# How a Small Helical Binder Meets a Lipoyl-Binding Domain

The target is a lipoyl-binding domain-containing protein from Bacteria.

Target sequence: MRYNIEIPPTADGALEVTVVSWIKETGAQVSKGQELAEATTEKITLYVTSPADGTLSEIVVKAGSKVKVGTVIGVIDGD

Starting design, a minibinder of 81 residues: SMIEELRNILESGIMLKEMIERDPSMYENYKRTYLQFAQMALELIEEIEEEVEREGSPEEAEEFYRLAREVLRGISEIRRQ

Computed backbone of the complex, before any changes:
């Protein structure tokens, strides 16, 4: 089953984040809750986590991009 | 401004509620992430309230209390989903 990795809403007032780096590569096996990417706002650093066990099948948004909260940044092909 | 930050917090909560309604099983972990930051929203509300009581106009106070009520309701609704 395919799961979208979305930038989560936060309570810090930020509507946009910058994707700083991807911790995992396409093809990597991941677990639910595992950190996949680092992103920042003006105030905080957050880690975007996997919604499911599976394989990171696609990176949609590359490191360096500034995107809105809720943007799909990658895809998990779930177990 | 702090009031604008509070508006952004409300918008984030609305977005999360819509995401959960769209696919509850997919977005459950984002609910936990949002609620971890909810304490920051409560602290921001307290900080604005102190400023409004100290120096706020009646118009600023009215806007603040309306917005604060909406934010608190939104957090409560997300907890229940």
């Amino acid at each position: 089953m395919r799961y979208n990795i979305e930038i989560p809403p936060t309570a810090d007032g930020a509507l946009e984040v910058t994707v700083v780096s991807w911790i995992k590569e396409t093809g990597a096996q991941v677990s639910k809750g595992q950190e996949l990417a680092e992103a920042t706002t003006e105030k905080i650093t957050l880690y975007v986590t996997s919604p499911a066990d599976g394989t990171l099948s696609e990176i949609v948004v590359k490191a360096g991009s500034k995107v809105k909260v809720g943007t799909v940044i990658g895809v998990i092909d779930g177990d | 401004s702090m009031i604008e930050e509070l508006r952004n917090i409300l918008e984030s909560g609305i977005m999360l509620k819509e995401m959960i309604e769209r696919d509850p099983s997919m977005y459950e972990n984002y609910k936990r992430t949002y609620l971890q930051f909810a304490q920051m929203a409560l602290e921001l509300i307290e900080e604005i309230e102190e400023e409004v009581e100290r120096e706020g106009s009646p118009e600023e106070a009215e806007e603040f209390y309306r917005l604060a009520r909406e934010v608190l309701r939104g957090i409560s609704e997300i907890r229940r989903q």

The structures and the binding effects described here are all computed; they are plausible, but none has been measured.

## L16K/Y30V

This variant makes two replacements in the starting design, which serves as the first baseline: L16K on helix 1 and Y30V on helix 2. It scores below the baseline in the prediction, so the starting design stays. In the baseline, the binder's L16 lies against the target's loop residue P9. The binder's Y30 rests on the target's E6 and P8, and its side chain also hydrogen-bonds to the backbone of E6. The variant's pose is too uncertain to say what K16 or V30 touches. A likely reason for the drop is polarity: lysine brings charge to a nonpolar contact, while valine cannot make tyrosine's hydrogen bond. The two effects cannot be separated here.

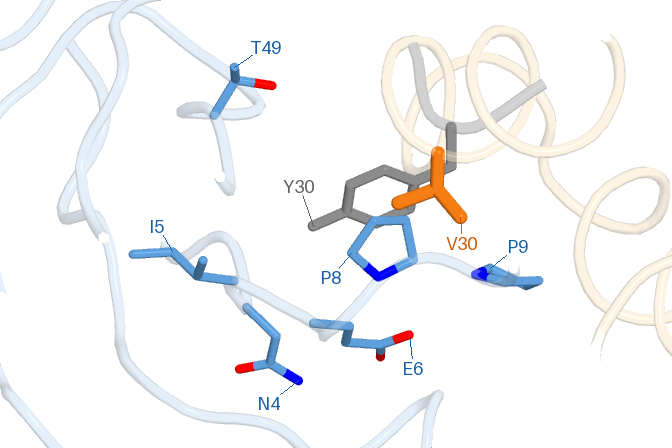
Close-up of Y30V laid onto the earlier design's pose, with the old side chain gray, the new one orange, and target residues N4, I5, E6, P8, P9 and T49 blue. In every panel, a dashed line is a polar contact in that particular model; the discussion ignores those that don't recur across predictions.

## I9P/Y27S

Here I9P on helix 1 is paired with Y27S at the start of helix 2. The pair comes out behind in the prediction, and the starting design remains the baseline. Before the change, the binder's I9 packs against the target's A11, and Y27 both touches the target's E6 and hydrogen-bonds to it. Afterwards the modelled interface is too unsure for either new contact to be read. Proline fits poorly inside a helix because its backbone nitrogen has no hydrogen to give, which may well contribute. Serine keeps a hydroxyl but is much smaller than tyrosine, and the share owed to each replacement is unknown.

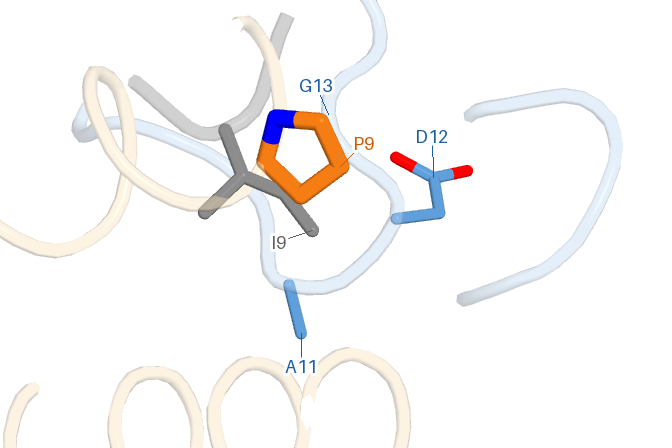
Close-up of I9P, with target residues A11, D12 and G13.

## I9M/E11R

Two helix 1 residues change together: I9M and E11R. The variant scores above the baseline in the prediction and becomes the new baseline. M9 now packs on the target's D12, where I9 had leaned on A11, while residue 11 only grazes the target's L15 both before and after. The whole pose shifts as well. The binder's M26 gains contact with the target's K32, and T33 and Q36 both reach A11; N8, M15 and Y30 give up their packing on G13, V69 and P8 respectively. Methionine's longer, more flexible side chain may suit this loop, but with two replacements and a moved pose, the credit cannot be assigned.

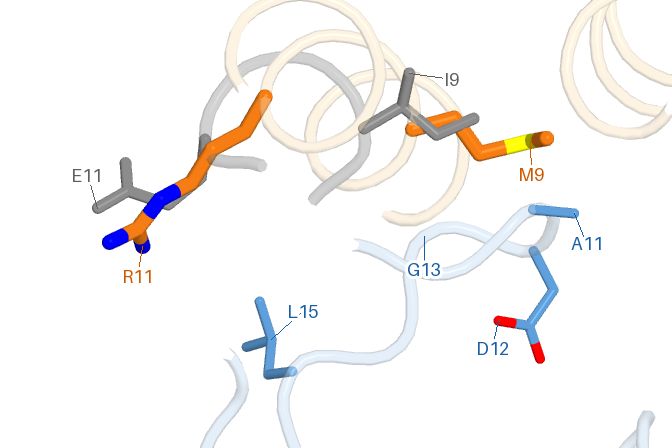
Close-up of I9M and E11R, with target residues A11, D12, G13 and L15.

## M40L

The single replacement M40L, on helix 2, comes out ahead in the prediction and is carried forward. M40 of the binder packs on three target residues: A11 and D12 in one loop, and I44 in another. L40 keeps the first two and gives up I44. The gain therefore arrives with fewer listed contacts, a reminder that counting neighbors does not settle a ranking. One possible reason is that leucine, nonpolar like methionine but less flexible, gives up less freedom when it is held against the target.

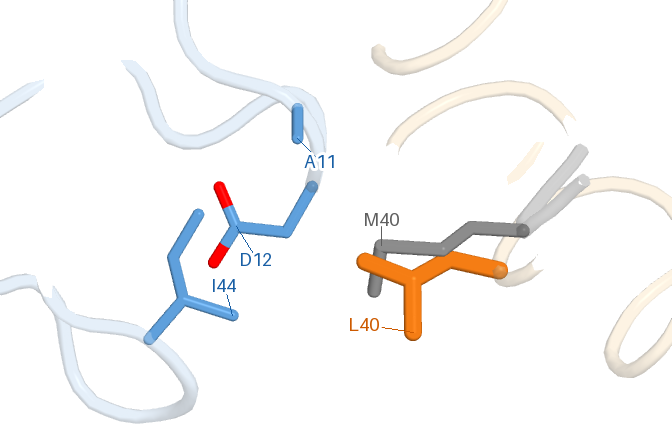
Close-up of M40L, with target residues A11, D12 and I44.

## G74V

G74V lies on helix 3, away from the target. The variant scores above the baseline in the prediction and takes its place. Neither G74 nor V74 has a steady target contact, so any benefit must be indirect. Around helix 2, the binder's S25 gains a hydrogen bond from its backbone to the target's K32, N29 gains one to T49, and M26 moves onto P51. In exchange, the D23 salt bridge with K32 disappears, as does M26's packing on K32 and G33. Glycine is the most flexible residue, so valine may steady the binder's own fold, though the contacts do not show this.

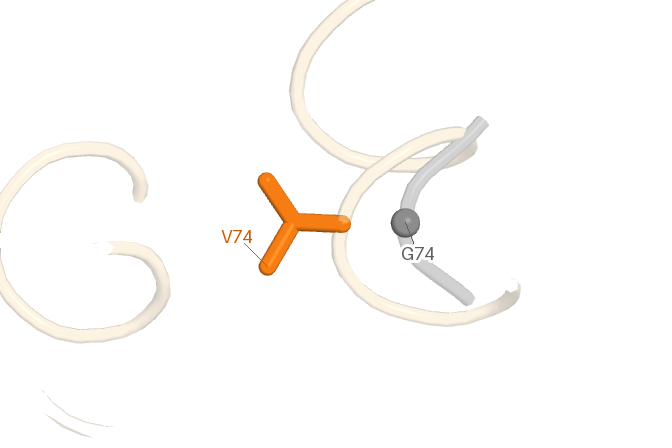
Close-up of G74V, where no target residue is close enough to be drawn.

## L16I/F37I

Isoleucine enters at two places: L16I on helix 1 and F37I on helix 2. The variant falls below the baseline in the prediction and is not kept. The local contacts give little warning of this. I16 packs on the target's P9, which L16 had only brushed, and I37 still sits on A11, as F37 did. The listed loss is elsewhere, in the hydrogen bond from the S25 backbone to the target's K32. Exchanging an aromatic ring for a smaller branched chain at position 37 may cost some fit, but L16I changes at the same time and could matter too.

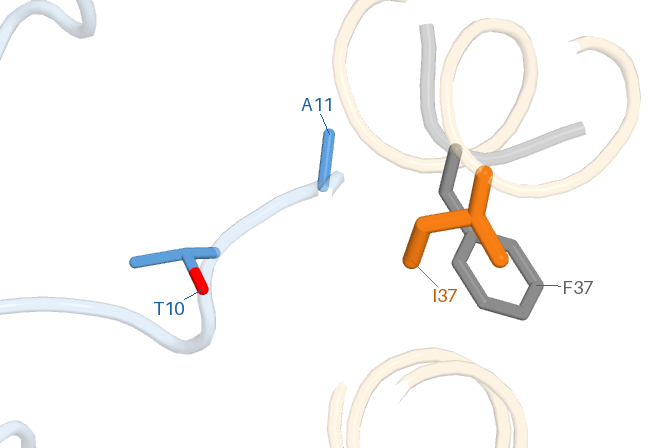
Close-up of F37I, with target residues T10 and A11.

## S25L/N29M

Two polar residues of helix 2 become nonpolar: S25L and N29M. The prediction places this variant behind the baseline, which stays as it was. In the baseline, S25 hydrogen-bonds to the target's K32 through both its backbone and its side chain. N29 bonds to T49 and to the backbone of S50. After the change, L25 has only slight contact with K32, and M29 packs on K32 and G33 instead. M26 also loses its hold on P51. The probable reason is that nonpolar side chains cannot replace the lost hydrogen bonds, although the pair does not reveal which loss weighs more.

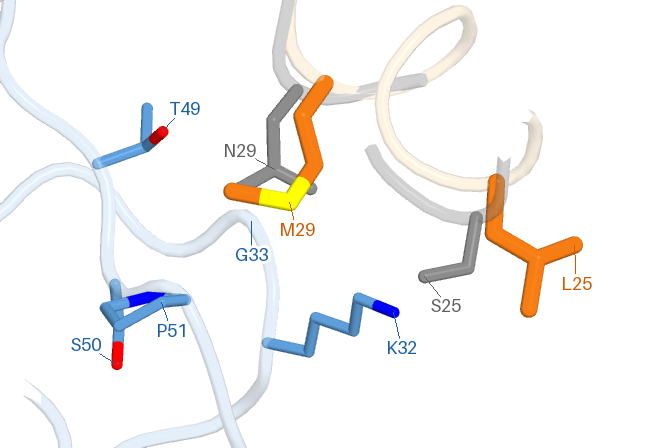
Close-up of N29M and S25L, with target residues K32, G33, T49, S50 and P51.

## L67I

L67I is a conservative replacement on helix 3. It scores level with the baseline in the prediction, so nothing is carried forward. Residue 67 has no steady contact with the target in either form. Leucine and isoleucine are equal in size and both nonpolar, which fits the small effect. One change does appear at a distance: the hydrogen bond from the binder's S25 backbone to the target's K32 is lost. Since the ranking hardly moves, that bond on its own does not seem decisive.

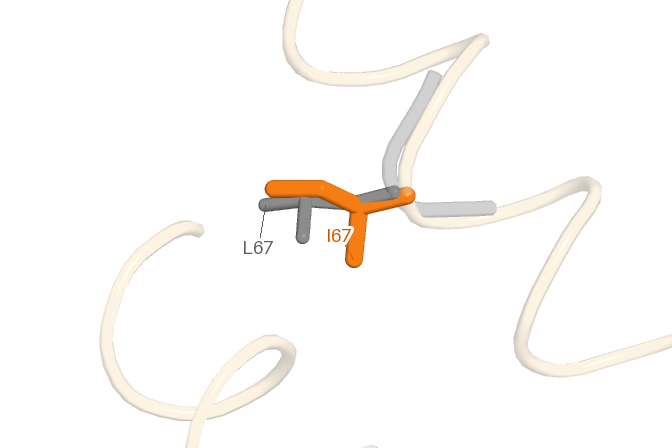
Close-up of L67I, where no target residue is close enough to be drawn.

## Q39R/L72R

Arginine is placed at two positions, Q39R on helix 2 and L72R on helix 3. The variant is about even with the baseline in the prediction, and the baseline is retained. None of the four side chains, old or new, makes steady contact with the target, and no other contact is listed as changing. The simplest reading is that these positions lie outside the interface, where added positive charge has little effect on predicted binding. Opposing small effects could also cancel out.

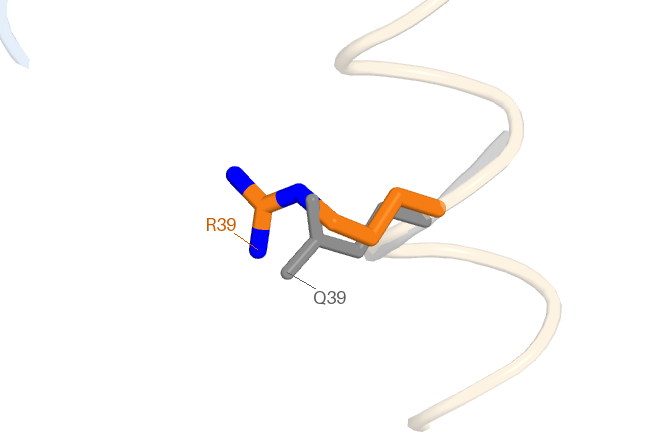
Close-up of Q39R, where no target residue is close enough to be drawn.

## F37W/L72R

F37W on helix 2 comes with L72R on helix 3. Together they score below the baseline in the prediction, and the baseline holds. W37 packs on the target's A11 just as F37 does, and residue 72 again touches nothing on the target. L72R was also present in the Q39R/L72R variant, which ranked level, so suspicion falls on the tryptophan, though without proof. Its ring system is larger than phenylalanine's and may fit less well beside A11, even with the contact kept.

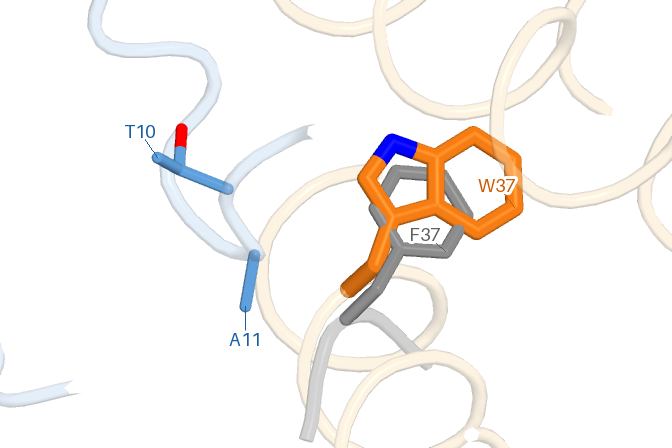
Close-up of F37W, with target residues T10 and A11.

## F37R

Now position 37 changes alone, with F37R. The variant lands far below the baseline in the prediction and is set aside. F37 packs on the target's A11; for R37, the modelled pose is too uncertain to give a dependable contact. The likely reason is charge, since arginine puts a positive group where a nonpolar ring had met a small nonpolar residue. With no second replacement to share the blame, this is clear predicted evidence that position 37 does not tolerate arginine.

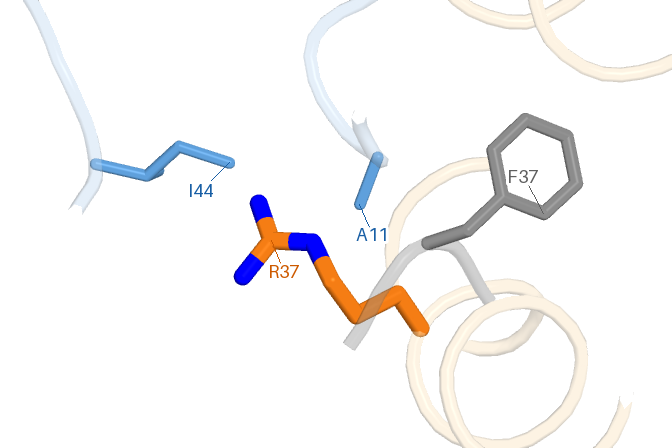
Close-up of F37R, with target residues A11 and I44.

## E5K

E5K reverses a charge on helix 1. The variant ranks behind the baseline in the prediction, so E5 remains. In the baseline, the binder's negative E5 forms a salt bridge with the target's positive K43, which sits in a loop. K5 instead places a second positive charge near K43, and the attraction probably turns into repulsion. Two hydrogen bonds from helix 2 also vanish: the one from the S25 backbone to K32 and the one from N29 to T49.

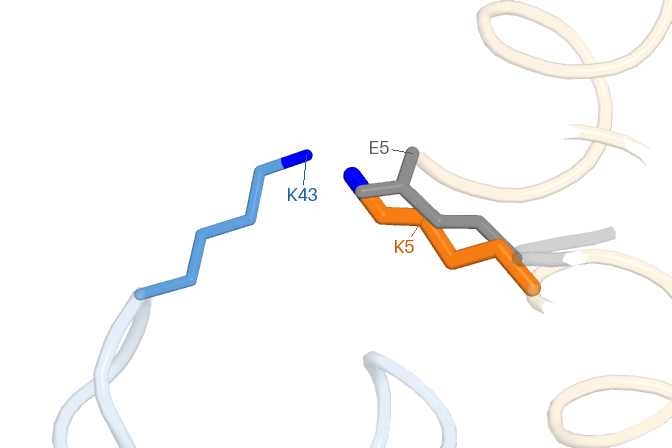
Close-up of E5K, with target residue K43.

## T33N/A38R

Helix 2 receives two replacements, T33N and A38R. The variant comes out ahead in the prediction and becomes the new baseline. T33 had packed on the target's A11. N33 makes side-chain hydrogen bonds to the backbone of P9 and A11, in the same loop. Residue 38 has no steady target contact before or after. The asparagine offers the more visible reason, because its amide group can satisfy polar backbone that threonine was not bonding. Still, the replacements were made together, and a contribution from R38 is not excluded.

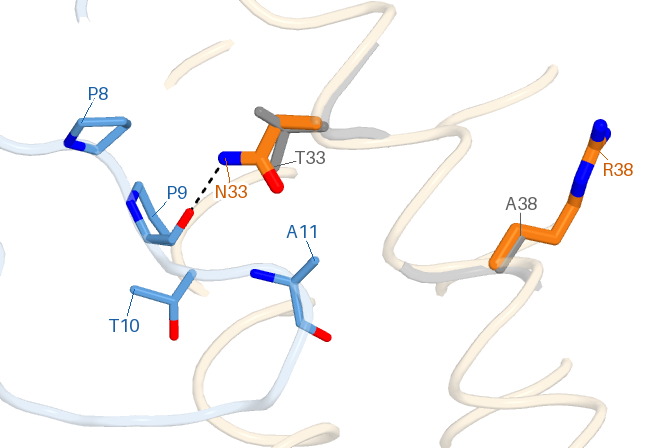
Close-up of T33N and A38R, with target residues P8, P9, T10 and A11.

## S12I/F37Y

S12I on helix 1 joins F37Y on helix 2. This variant scores far below the baseline in the prediction, and the baseline is unchanged. S12 hydrogen-bonds to the backbone of the target's T10. I12 loses that bond yet packs on four target residues: P9, G13, L15 and V69. Y37 keeps the contact with A11. Elsewhere, M15 moves from P9 to V69, R22 gains a salt bridge with E6, N8 leaves G13, and R32 loses its salt bridge with E35. Added nonpolar contact evidently does not make up for the losses, and the missing S12 bond may be one of them. The pair leaves the main cause open.

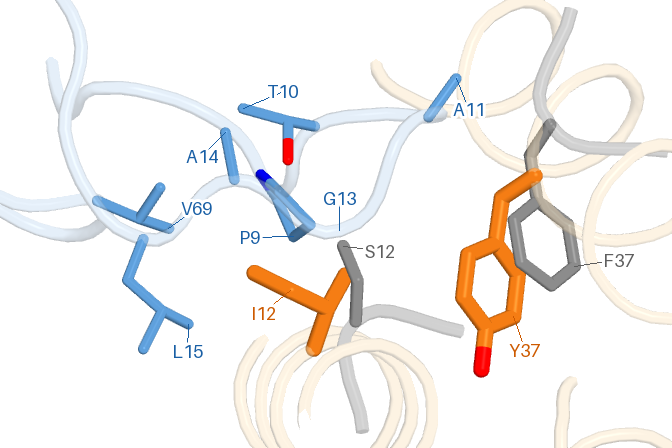
Close-up of S12I and F37Y, with target residues P9, T10, A11, G13, A14, L15 and V69.

## S25L/N33G

Both replacements, S25L and N33G, fall on helix 2. The variant drops far below the baseline in the prediction and is not adopted. Residue 25 has only light contact with the target's K32, as serine or as leucine. N33 is different: its hydrogen bonds to the backbone of P9 and A11 disappear, and G33 just grazes A11. Glycine has no side chain with which to make such bonds, which is the likeliest reason for the fall. N29 also loses its bond to T49, while M15 gains contact with V69.

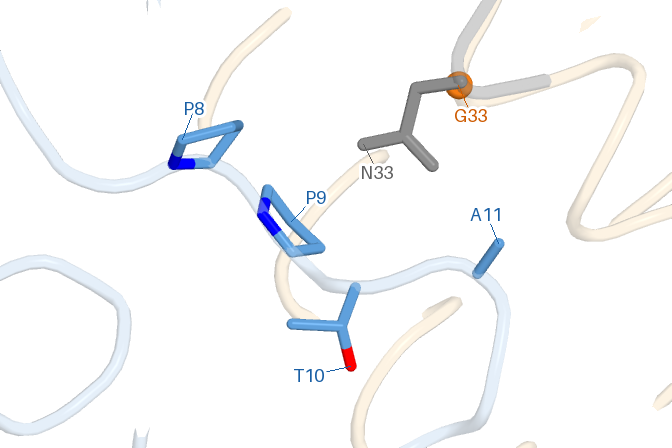
Close-up of N33G, with target residues P8, P9, T10 and A11.

## M9A

M9A shortens a single side chain on helix 1. The variant scores far below the baseline in the prediction, which keeps M9 in place. M9 packs on the target's D12, whereas A9 makes only faint contact with A11 and G13. Some contacts appear elsewhere: the N29 backbone bonds to T49, N33 packs on P8, and Q36 bonds to the backbone of T45. Others go, namely the side-chain bonds from N29 to the S50 backbone and from N33 to the P9 backbone. Alanine is probably too small to fill the space methionine occupied.

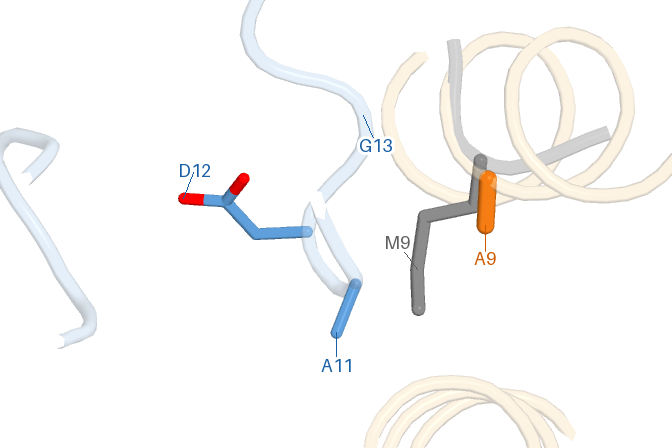
Close-up of M9A, with target residues A11, D12 and G13.

## The best design

The overall best is the T33N/A38R variant, which also carries I9M, E11R, M40L and G74V. It ranks far above the starting design in the prediction.

Final design: SMIEELRNMLRSGIMLKEMIERDPSMYENYKRNYLQFRQLALELIEEIEEEVEREGSPEEAEEFYRLAREVLRVISEIRRQ

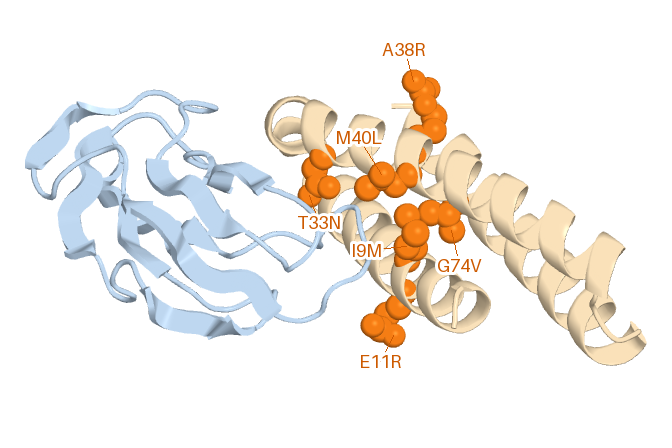
The whole final complex, with the target pale blue, the binder pale orange, and the side chains that differ from the start shown as orange spheres.

## What this target wants from a binder

The predictions favor two binder helices set against the target's loops, with the stretch from P8 to G13 at the center. Position 9 favors a long nonpolar side chain: methionine is in the best design, and cutting it to alanine alone is very costly. Position 37 favors phenylalanine. Arginine is clearly poor there, and isoleucine, tryptophan and tyrosine all appear in lower-ranked variants, though always with a partner. At position 40, leucine is preferred to methionine.

Polar groups matter just as much. Position 5 favors a negative charge facing the target's K43, and a positive one is best avoided. Position 33 appears to favor asparagine, which can bond to the backbone of P9 and A11. S12 and N29 also look worth keeping for their hydrogen bonds, but each was replaced only alongside another residue, so that advice is tentative. The same caution covers L16, Y27 and Y30.

Away from the interface, positions 39, 67 and 72 seem tolerant of the replacements tried, while G74V shows that a residue without target contact can still shift the predicted ranking. Above all, the predictions advise against trading a well-placed hydrogen bond or salt bridge for extra nonpolar contact, and against judging a replacement only by how many target residues it touches.